Interviewer: What is the starting design, and how does it sit? The target is a response regulator transcription factor from Chloroflexota, possibly just one domain of it.

Target: MAEKILVIDDDMDLTNLVGQVLRKEGFEAIGAASASQGLRAAFEHHPSLILLDVVMPDMDGWETCRRLRELSDIPIIFMSAHGAVEDVVKGLSLGGDDFLVKPTPFVELVARVRACLRRSPERNHTAEITFGQIDFKMNFSKREVLLRGHRIDLSSREFDLLAALVRNTDRVISREELVSEAWGPEGEAAVDRLKLYILNLRRKLERNPRRPEMILTVRGIGYRFNPN

Starting binder, an 83-residue minibinder: MSRIYTVEELRKARKRAYRELAELVREMTLSDLYFSRALNLYFVLYYLLRNPKNFSLEAVNKVYREFYEALKKARREARRRRR

Predicted structure:
């Protein structure tokens, strides 16, 4: 079943065009021309991700996000004409998952949608994954990790890296793919530092970081998370 | 184009361009260079015209001309594929 994307923007030609492009890229797409229509569509259709314009005539995107967060943890990507730091901080503090500065190439828009969906492996509205064999629980909305009954303190980059590993437990993920999935296209400059982040995760998660059992290196290929 | 269009004329031109882009989406994808460029420039034009006080009319017209050229090339490419 294709992932369902809700696009909330007051211009119907734009929402239709974005929707058509998303459908060509393998998604289902729903357009909403107002905040109230968007809130209703989110409730009725349970989209996997929401693209939300910050500027709308009747209710701004910030208020719309606040209301969505009262009811769900569906990933939200804000779209704004300005990339000022305070706007980015505001969007993320309201529970947004990413922030796009307009104008953004459609290729980048699609890439960010895919990256955001990968950071939310539960598609049934729970933002949590559990591996009972190792007593591991990860809540993506609250950005919390519990391991063997203890809360594990992770930096933002460490959390995102672990999330990418946890979403791909059934395969080895290459260094480049892991960085892209965890930190997006803009994270590619950090590939050389990936070993340090992996080391830090092991120190915090493994019983013996020098003999890892959860975060495994596959020499010459990449990394894999072992949920057992 | 030597002519400078008003904001209102450009808004009307953008709305007409939607129909052409919507038709091209049926035949083309983001991997198609001129189609992708036309989509991106349409998005740029949309936001410039939403905030016209922040930009010179000359700059907005330049984006429109670049958009139109990309659109024309995308349409030519789409016609070639039908044959």
């Amino acid at each position: 079943m294709a992932e369902k994307i809700l696009v909330i923007d007051d211009d119907m030609d734009l929402t239709n065009l974005v929707g058509q492009v998303l459908r060509k890229e393998g998604f289902e797409a729903i357009g909403a021309a107002s905040a109230s229509q968007g809130l209703r569509a989110a409730f009725e259709h349970h989209p996997s991700l929401i693209l939300l314009d910050v500027v709308m005539p009747d209710m701004d995107g910030w208020e719309t996000c606040r209301r969505l967060r009262e009811l769900s943890d569906i990933p939200i990507i804000f779209m704004s004409a300005h990339g000022a730091v305070e706007d980015v901080v505001k969007g993320l503090s309201l529970g947004g998952d990413d922030f796009l500065v307009k104008p953004t190439p459609f290729v980048e828009l699609v890439a960010r949608v895919r990256a955001c969906l990968r950071r939310s492996p539960e598609r049934n509205h729970t933002a949590e994954i559990t591996f009972g064999q190792i007593d591991f629980k990860m809540n993506f909305s609250k950005r919390e990790v519990l391991l063997r009954g203890h809360r594990i303190d992770l930096s933002s980059r460490e959390f995102d890296l672990l999330a990418a590993l946890v979403r791909n437990t059934d395969r080895v993920i290459s260094r480049e793919e892991l960085v892209s999935e965890a930190w997006g296209p803009e994270g590619e400059a950090a590939v050389d530092r990936l070993k340090l982040y992996i080391l830090n995760l092991r120190r915090k998660l493994e019983r013996n970081p020098r003999r890892p059992e959860m975060i495994l290196t596959v020499r010459g290929i990449g990394y894999r998370f072992n949920p057992n | 184009m030597s002519r400078i269009y008003t904001v209102e004329e450009l808004r009307k031109a953008r709305k007409r361009a939607y129909r052409e882009l919507a038709e091209l989406v049926r035949e083309m994808t983001l991997s198609d260079l001129y189609f992708s460029r036309a989509l991106n420039l349409y998005f740029v034009l949309y936001y410039l015209l939403r905030n016209p006080k922040n930009f010179s009319l000359e700059a907005v017209n330049k984006v429109y001309r670049e958009f139109y050229e990309a659109l024309k090339k995308a349409r030519r490419e789409a016609r070639r594929r039908r044959r």

Designer: The binder's first helix lies along the target's L17, Q20 and K24, and its loop residue L30 rests against the target's V21, F106 and V107. Its second helix runs past the target's L14 and P103 toward an acidic cluster of D9, D10 and D53. All structures and effects here are computed predictions, untested by experiment.

Interviewer: What would you expect Y18→V + N40→K to do to binding?

Designer: Probably weaken it. Originally, Y18 lies against the target's D13, N16 and L17, while N40 hydrogen-bonds to the backbone of the target's F106. The mutant has no reliable modelled placement, so I can't trace the loss to either edit. The starting design remains the incumbent.

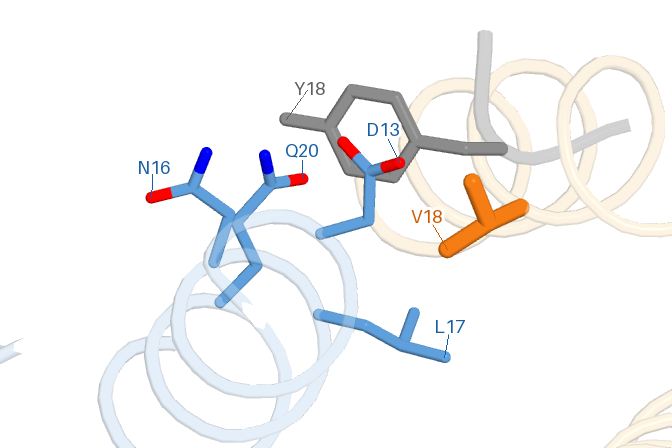
Y18→V beside the target's D13, N16, L17 and Q20, with the old side chain gray, the new one orange and target residues blue. Only one of the repeated predictions is pictured each time, with dashes for its possible hydrogen bonds; the text counts only contacts that most of the models share.

Interviewer: Does A22→I + N40→D make it bind better?

Designer: Yes, predicted binding goes up. In the first helix, I22 settles against the target's L17 and Q20, which alanine only grazes. D40 keeps the contact with the target's P105 and the bond to its F106 backbone, where a helix begins and a negative charge is often welcome. Either edit could be helping, and both carry forward.

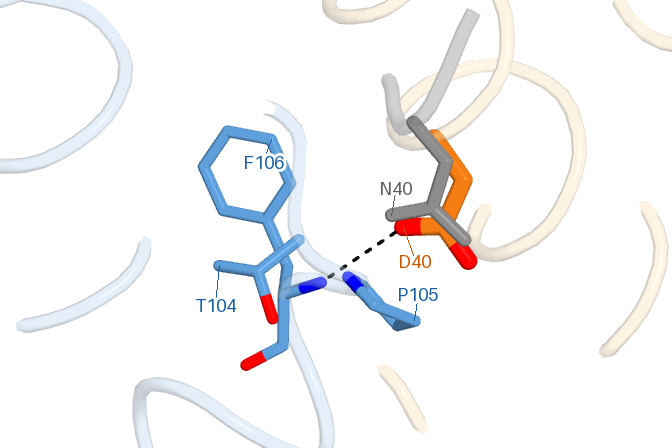
N40→D with the target's T104, P105 and F106.

Interviewer: Before I order L39→I + F43→R, does it hurt?

Designer: No, it's predicted to be essentially neutral. In the second helix, I39 keeps the target's L17 but loses its V21 and F106. R43 trades phenylalanine's contacts, including the target's L14 and F106, for hydrogen bonds to the target backbone at M79 and T104. These may offset the lost packing. The incumbent stays.

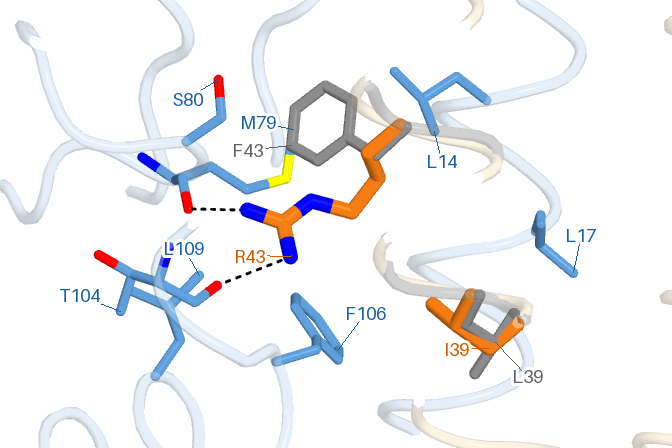
L39→I + F43→R, with the old binder laid onto the new pose, near the target's L14, L17, M79, T104 and F106.

Interviewer: What do you expect from Y42→D?

Designer: Probably much weaker binding. Y42 leans on the target's L17, and with aspartate no dependable pose emerges. I infer that a short, charged side chain is a poor cover for that leucine. The edit is dropped.

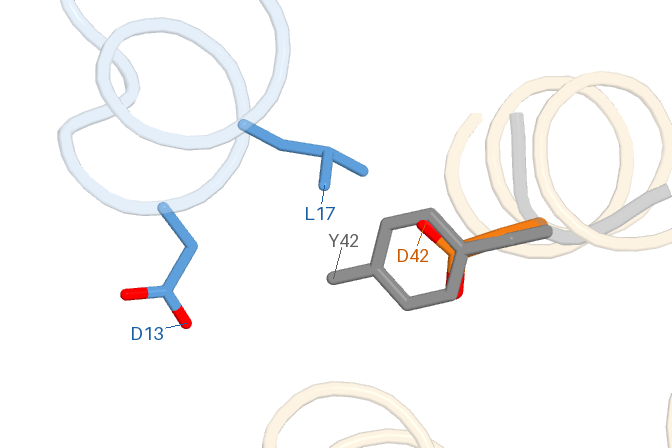
Y42→D, laid onto the earlier design's pose, beside the target's D13 and L17.

Interviewer: Does R26→K improve binding?

Designer: No, predicted binding stays about the same. Both residues make a backbone hydrogen bond to the target's K24, which presumably depends little on the side chain. We keep R26.

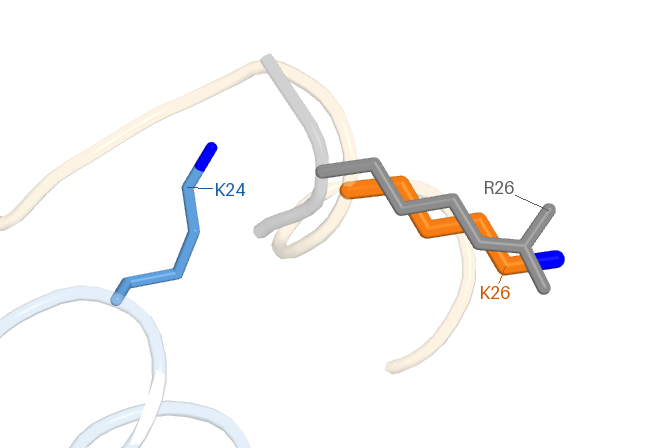
R26→K next to the target's K24.

Interviewer: Would K15→L + D40→N do any harm?

Designer: Yes, predicted binding suffers. Leucine cannot make K15's salt bridge to the target's D13, and asparagine removes the charge beside the target's F106 backbone. The mutant's placement is uncertain, so either could matter. Neither is kept.

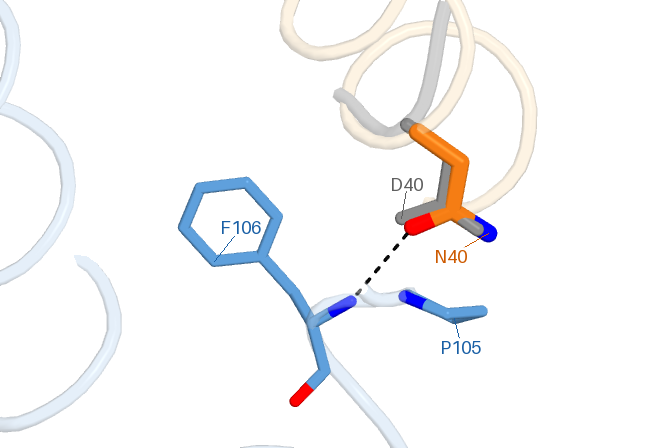
D40→N by the target's P105 and F106.

Interviewer: What should V44→A do to binding?

Designer: Probably strengthen it. Valine and alanine both touch the target's P103, and the binder's I22 gains contact with the target's N16. The smaller residue may let the second helix sit more comfortably, though the contacts don't establish that. This becomes the incumbent.

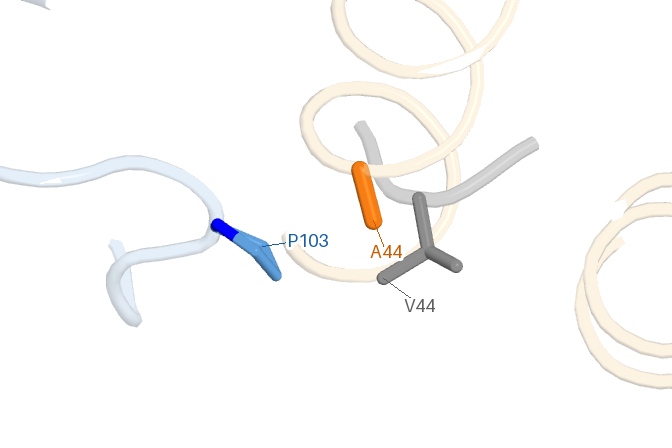
V44→A against the target's P103.

Interviewer: Does Y42→L + Y46→F bind better?

Designer: No, it's modelled as about the same. L42 still covers the target's L17, suggesting that a nonpolar side chain can suffice there. F46 loses tyrosine's hydrogen bond to the target's D9, but keeps its ring against the target's D11 and L14 and also reaches D13. Both tyrosines stay.

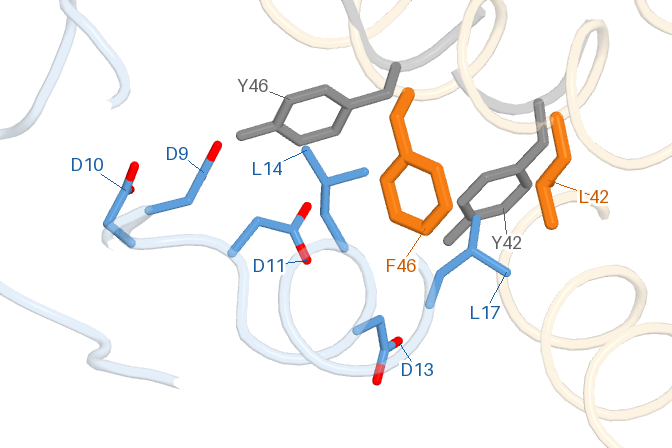
Y42→L + Y46→F among the target's D9, D11, D13, L14 and L17.

Interviewer: Is there a cost to ordering F43→S + Y46→R?

Designer: Yes, binding is expected to suffer. Serine hardly reaches the target's L14 and F106, which phenylalanine covers. R46 loses the bond to the target's D9 and forms a salt bridge with the target's D11, while the binder's R14 shifts from there to the target's D13. Lost aromatic packing is a plausible cause, but the edits aren't separated. The incumbent holds.

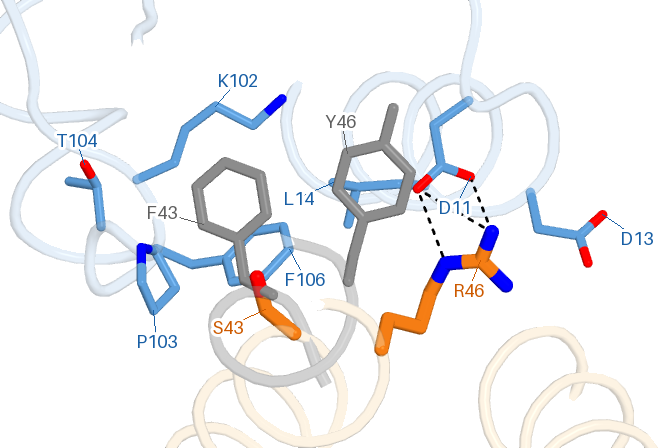
F43→S + Y46→R near the target's D11, L14, P103 and F106.

Interviewer: What would you expect of T6→S + Y47→V?

Designer: Probably much stronger binding. Loop position 6 has no lasting target contact with either residue. Y47 touches the target's A81 and K102, whereas V47 nestles against its K102 and P103. The binder's Y46 now contacts and hydrogen-bonds to the target's K102, and the binder's L30 reaches the target's V110. Removing bulk may improve the fit, although Y47→V isn't tested alone. Both edits carry forward.

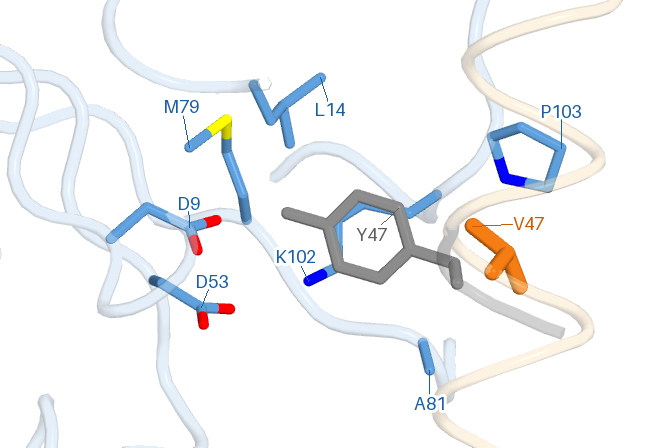
Y47→V with the target's A81, K102 and P103.

Interviewer: Does I22→A + Y46→D raise binding?

Designer: No, it's predicted to bind far worse. Alanine gives up most of the contact with the target's L17 and Q20. D46 forms a salt bridge to the target's K102, but loses its L14 and D9 and puts negative charge beside its D11. Repulsion and lost packing probably both contribute, and we keep neither edit.

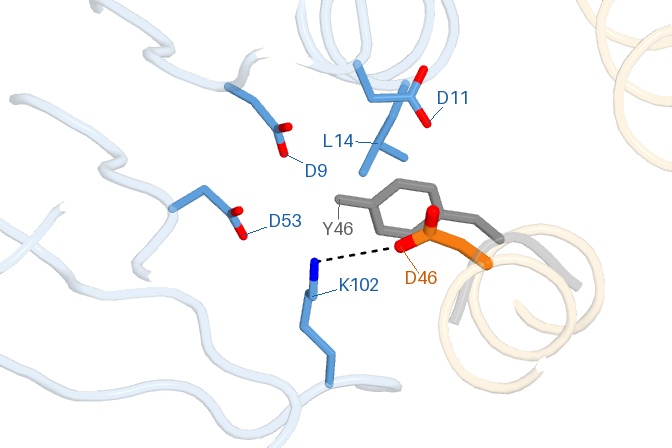
Y46→D among the target's D9, D11, L14, D53 and K102.

Interviewer: Would Y46→I hurt?

Designer: Yes, modelled binding drops. Isoleucine touches only the target's L14, losing contact with its D11 and the hydrogen bonds to its D9 and K102. Since phenylalanine is tolerated in an earlier pair, the ring's reach may matter more than the hydroxyl. Y46 stays.

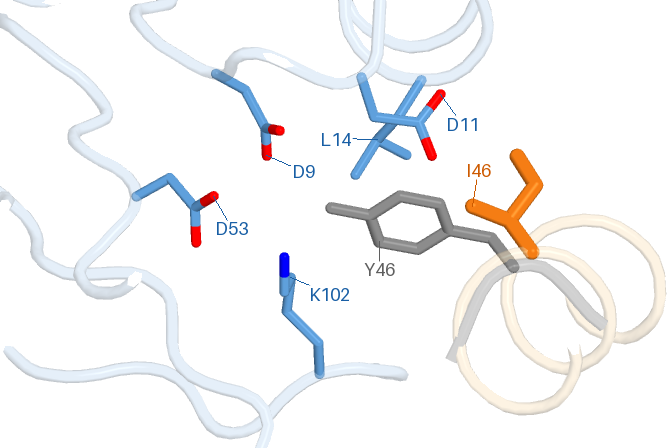
Y46→I near the target's D9, D11, L14 and K102.

Interviewer: What is D40→L likely to do?

Designer: Probably weaken binding. Leucine spreads over the target's P103, T104 and P105, but loses the hydrogen bond to its F106 backbone. That suggests an acceptor is worth more here than extra nonpolar contact. We retain D40.

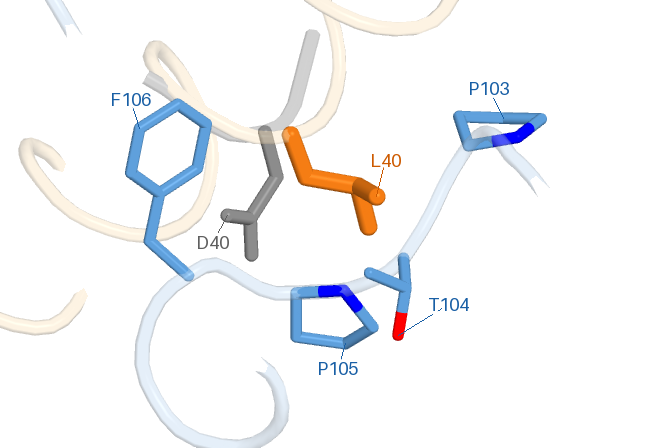
D40→L along the target's P103, T104, P105 and F106.

Interviewer: Does R14→K + V25→I help?

Designer: Yes, predicted binding rises. K14 preserves the salt bridge to the target's D11. I25 keeps valine's contacts with the target's Q20 and V21, and adds packing and a backbone hydrogen bond with its K24. That extra reach may explain the gain, but the edits come together. They make the new incumbent.

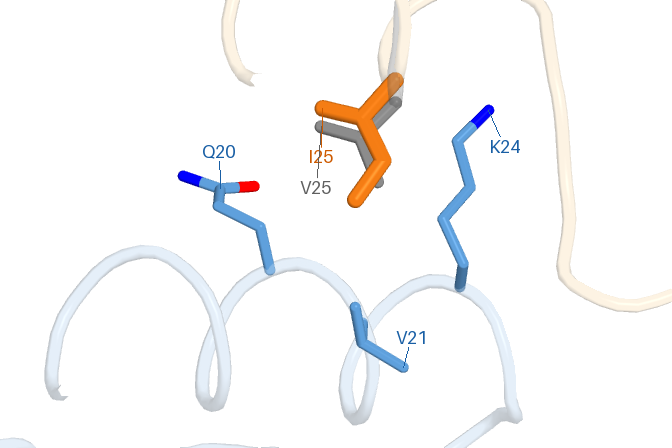
V25→I against the target's Q20, V21 and K24.

Interviewer: Would I lose anything with R50→K + K53→E?

Designer: No, the prediction is essentially neutral. Like arginine, K50 forms salt bridges with the target's D9, D10 and D53 and bonds to its V55 backbone, despite the like charge of its nearby K102. The binder's position 53, in a loop, makes no persistent contact either way. The incumbent is unchanged.

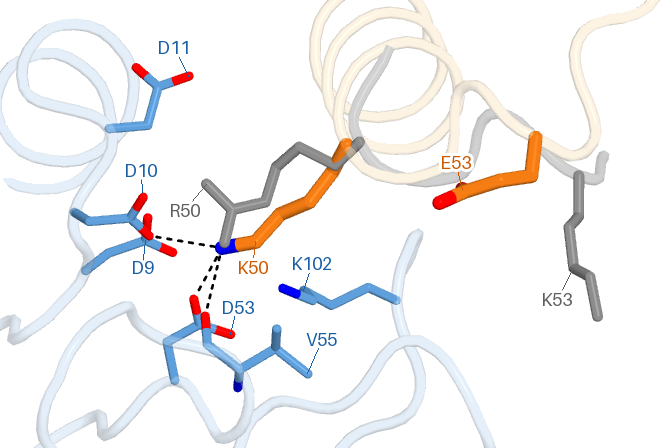
R50→K + K53→E, with the target's D9, D10, D53, V55 and K102.

Interviewer: What do you expect from Y18→L + R50→K?

Designer: Probably far weaker binding. L18 still touches the target's D13 and L17, but loses the hydrogen bond to its N16. The binder's K15 also loses its salt bridge to the target's D13, and its I22 slips off the target's L17. K50 keeps its salt bridges and is tolerated in the previous mutant, so I suspect Y18→L. Neither is adopted.

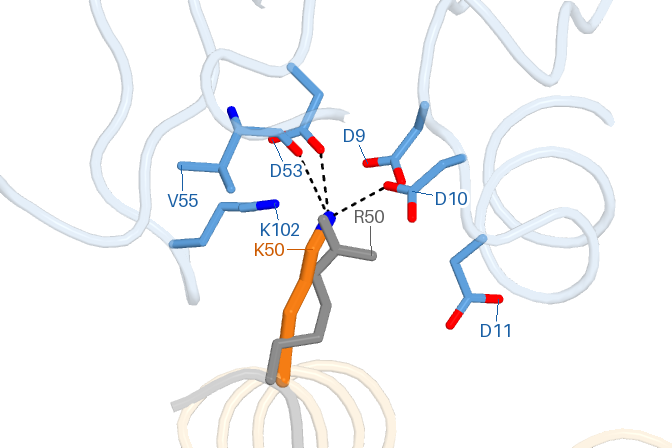
R50→K facing the target's D9, D10, D53, V55 and K102.

Interviewer: Which design is best overall?

Designer: The one carrying T6→S + R14→K + A22→I + V25→I + N40→D + V44→A + Y47→V. Its modelled interface is confident, and it is predicted to bind far better than the start.

Final binder: MSRIYSVEELRKAKKRAYRELIELIREMTLSDLYFSRALDLYFALYVLLRNPKNFSLEAVNKVYREFYEALKKARREARRRRR

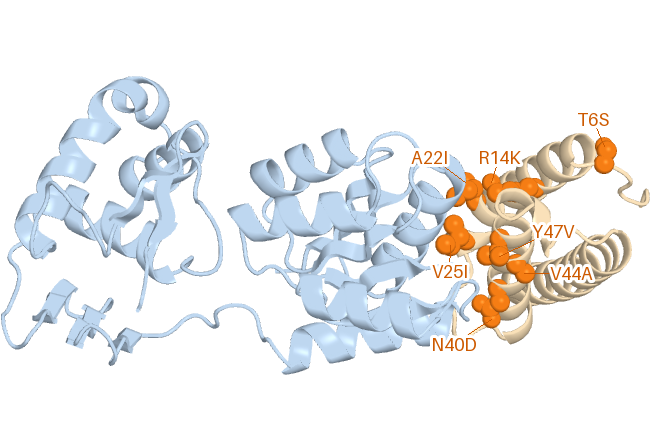
The final complex, with the target pale blue, the binder pale orange and side chains that differ from the start as orange spheres.

Interviewer: So what does this target want from a binder?

Designer: The predictions favor nonpolar cover for the target's L14, L17, V21 and F106, supplied by the binder's L21, I22, I25, L30, L39, Y42 and F43, though arginine at 43 is tolerated in one pairing. They favor tyrosine at binder position 18, an aromatic ring at 46, and small residues at 44 and 47 beside the target's P103. Binder position 40 suits an acceptor such as aspartate facing the target's F106 backbone. The best design also holds positive charges at 14, 15 and 50 opposite the target's aspartates.

On these predictions, avoid aspartate at binder positions 42 and 46, isoleucine at 46 and leucine at 40. Be wary, too, of shrinking 18, 22 or 43, although that evidence comes only from paired edits.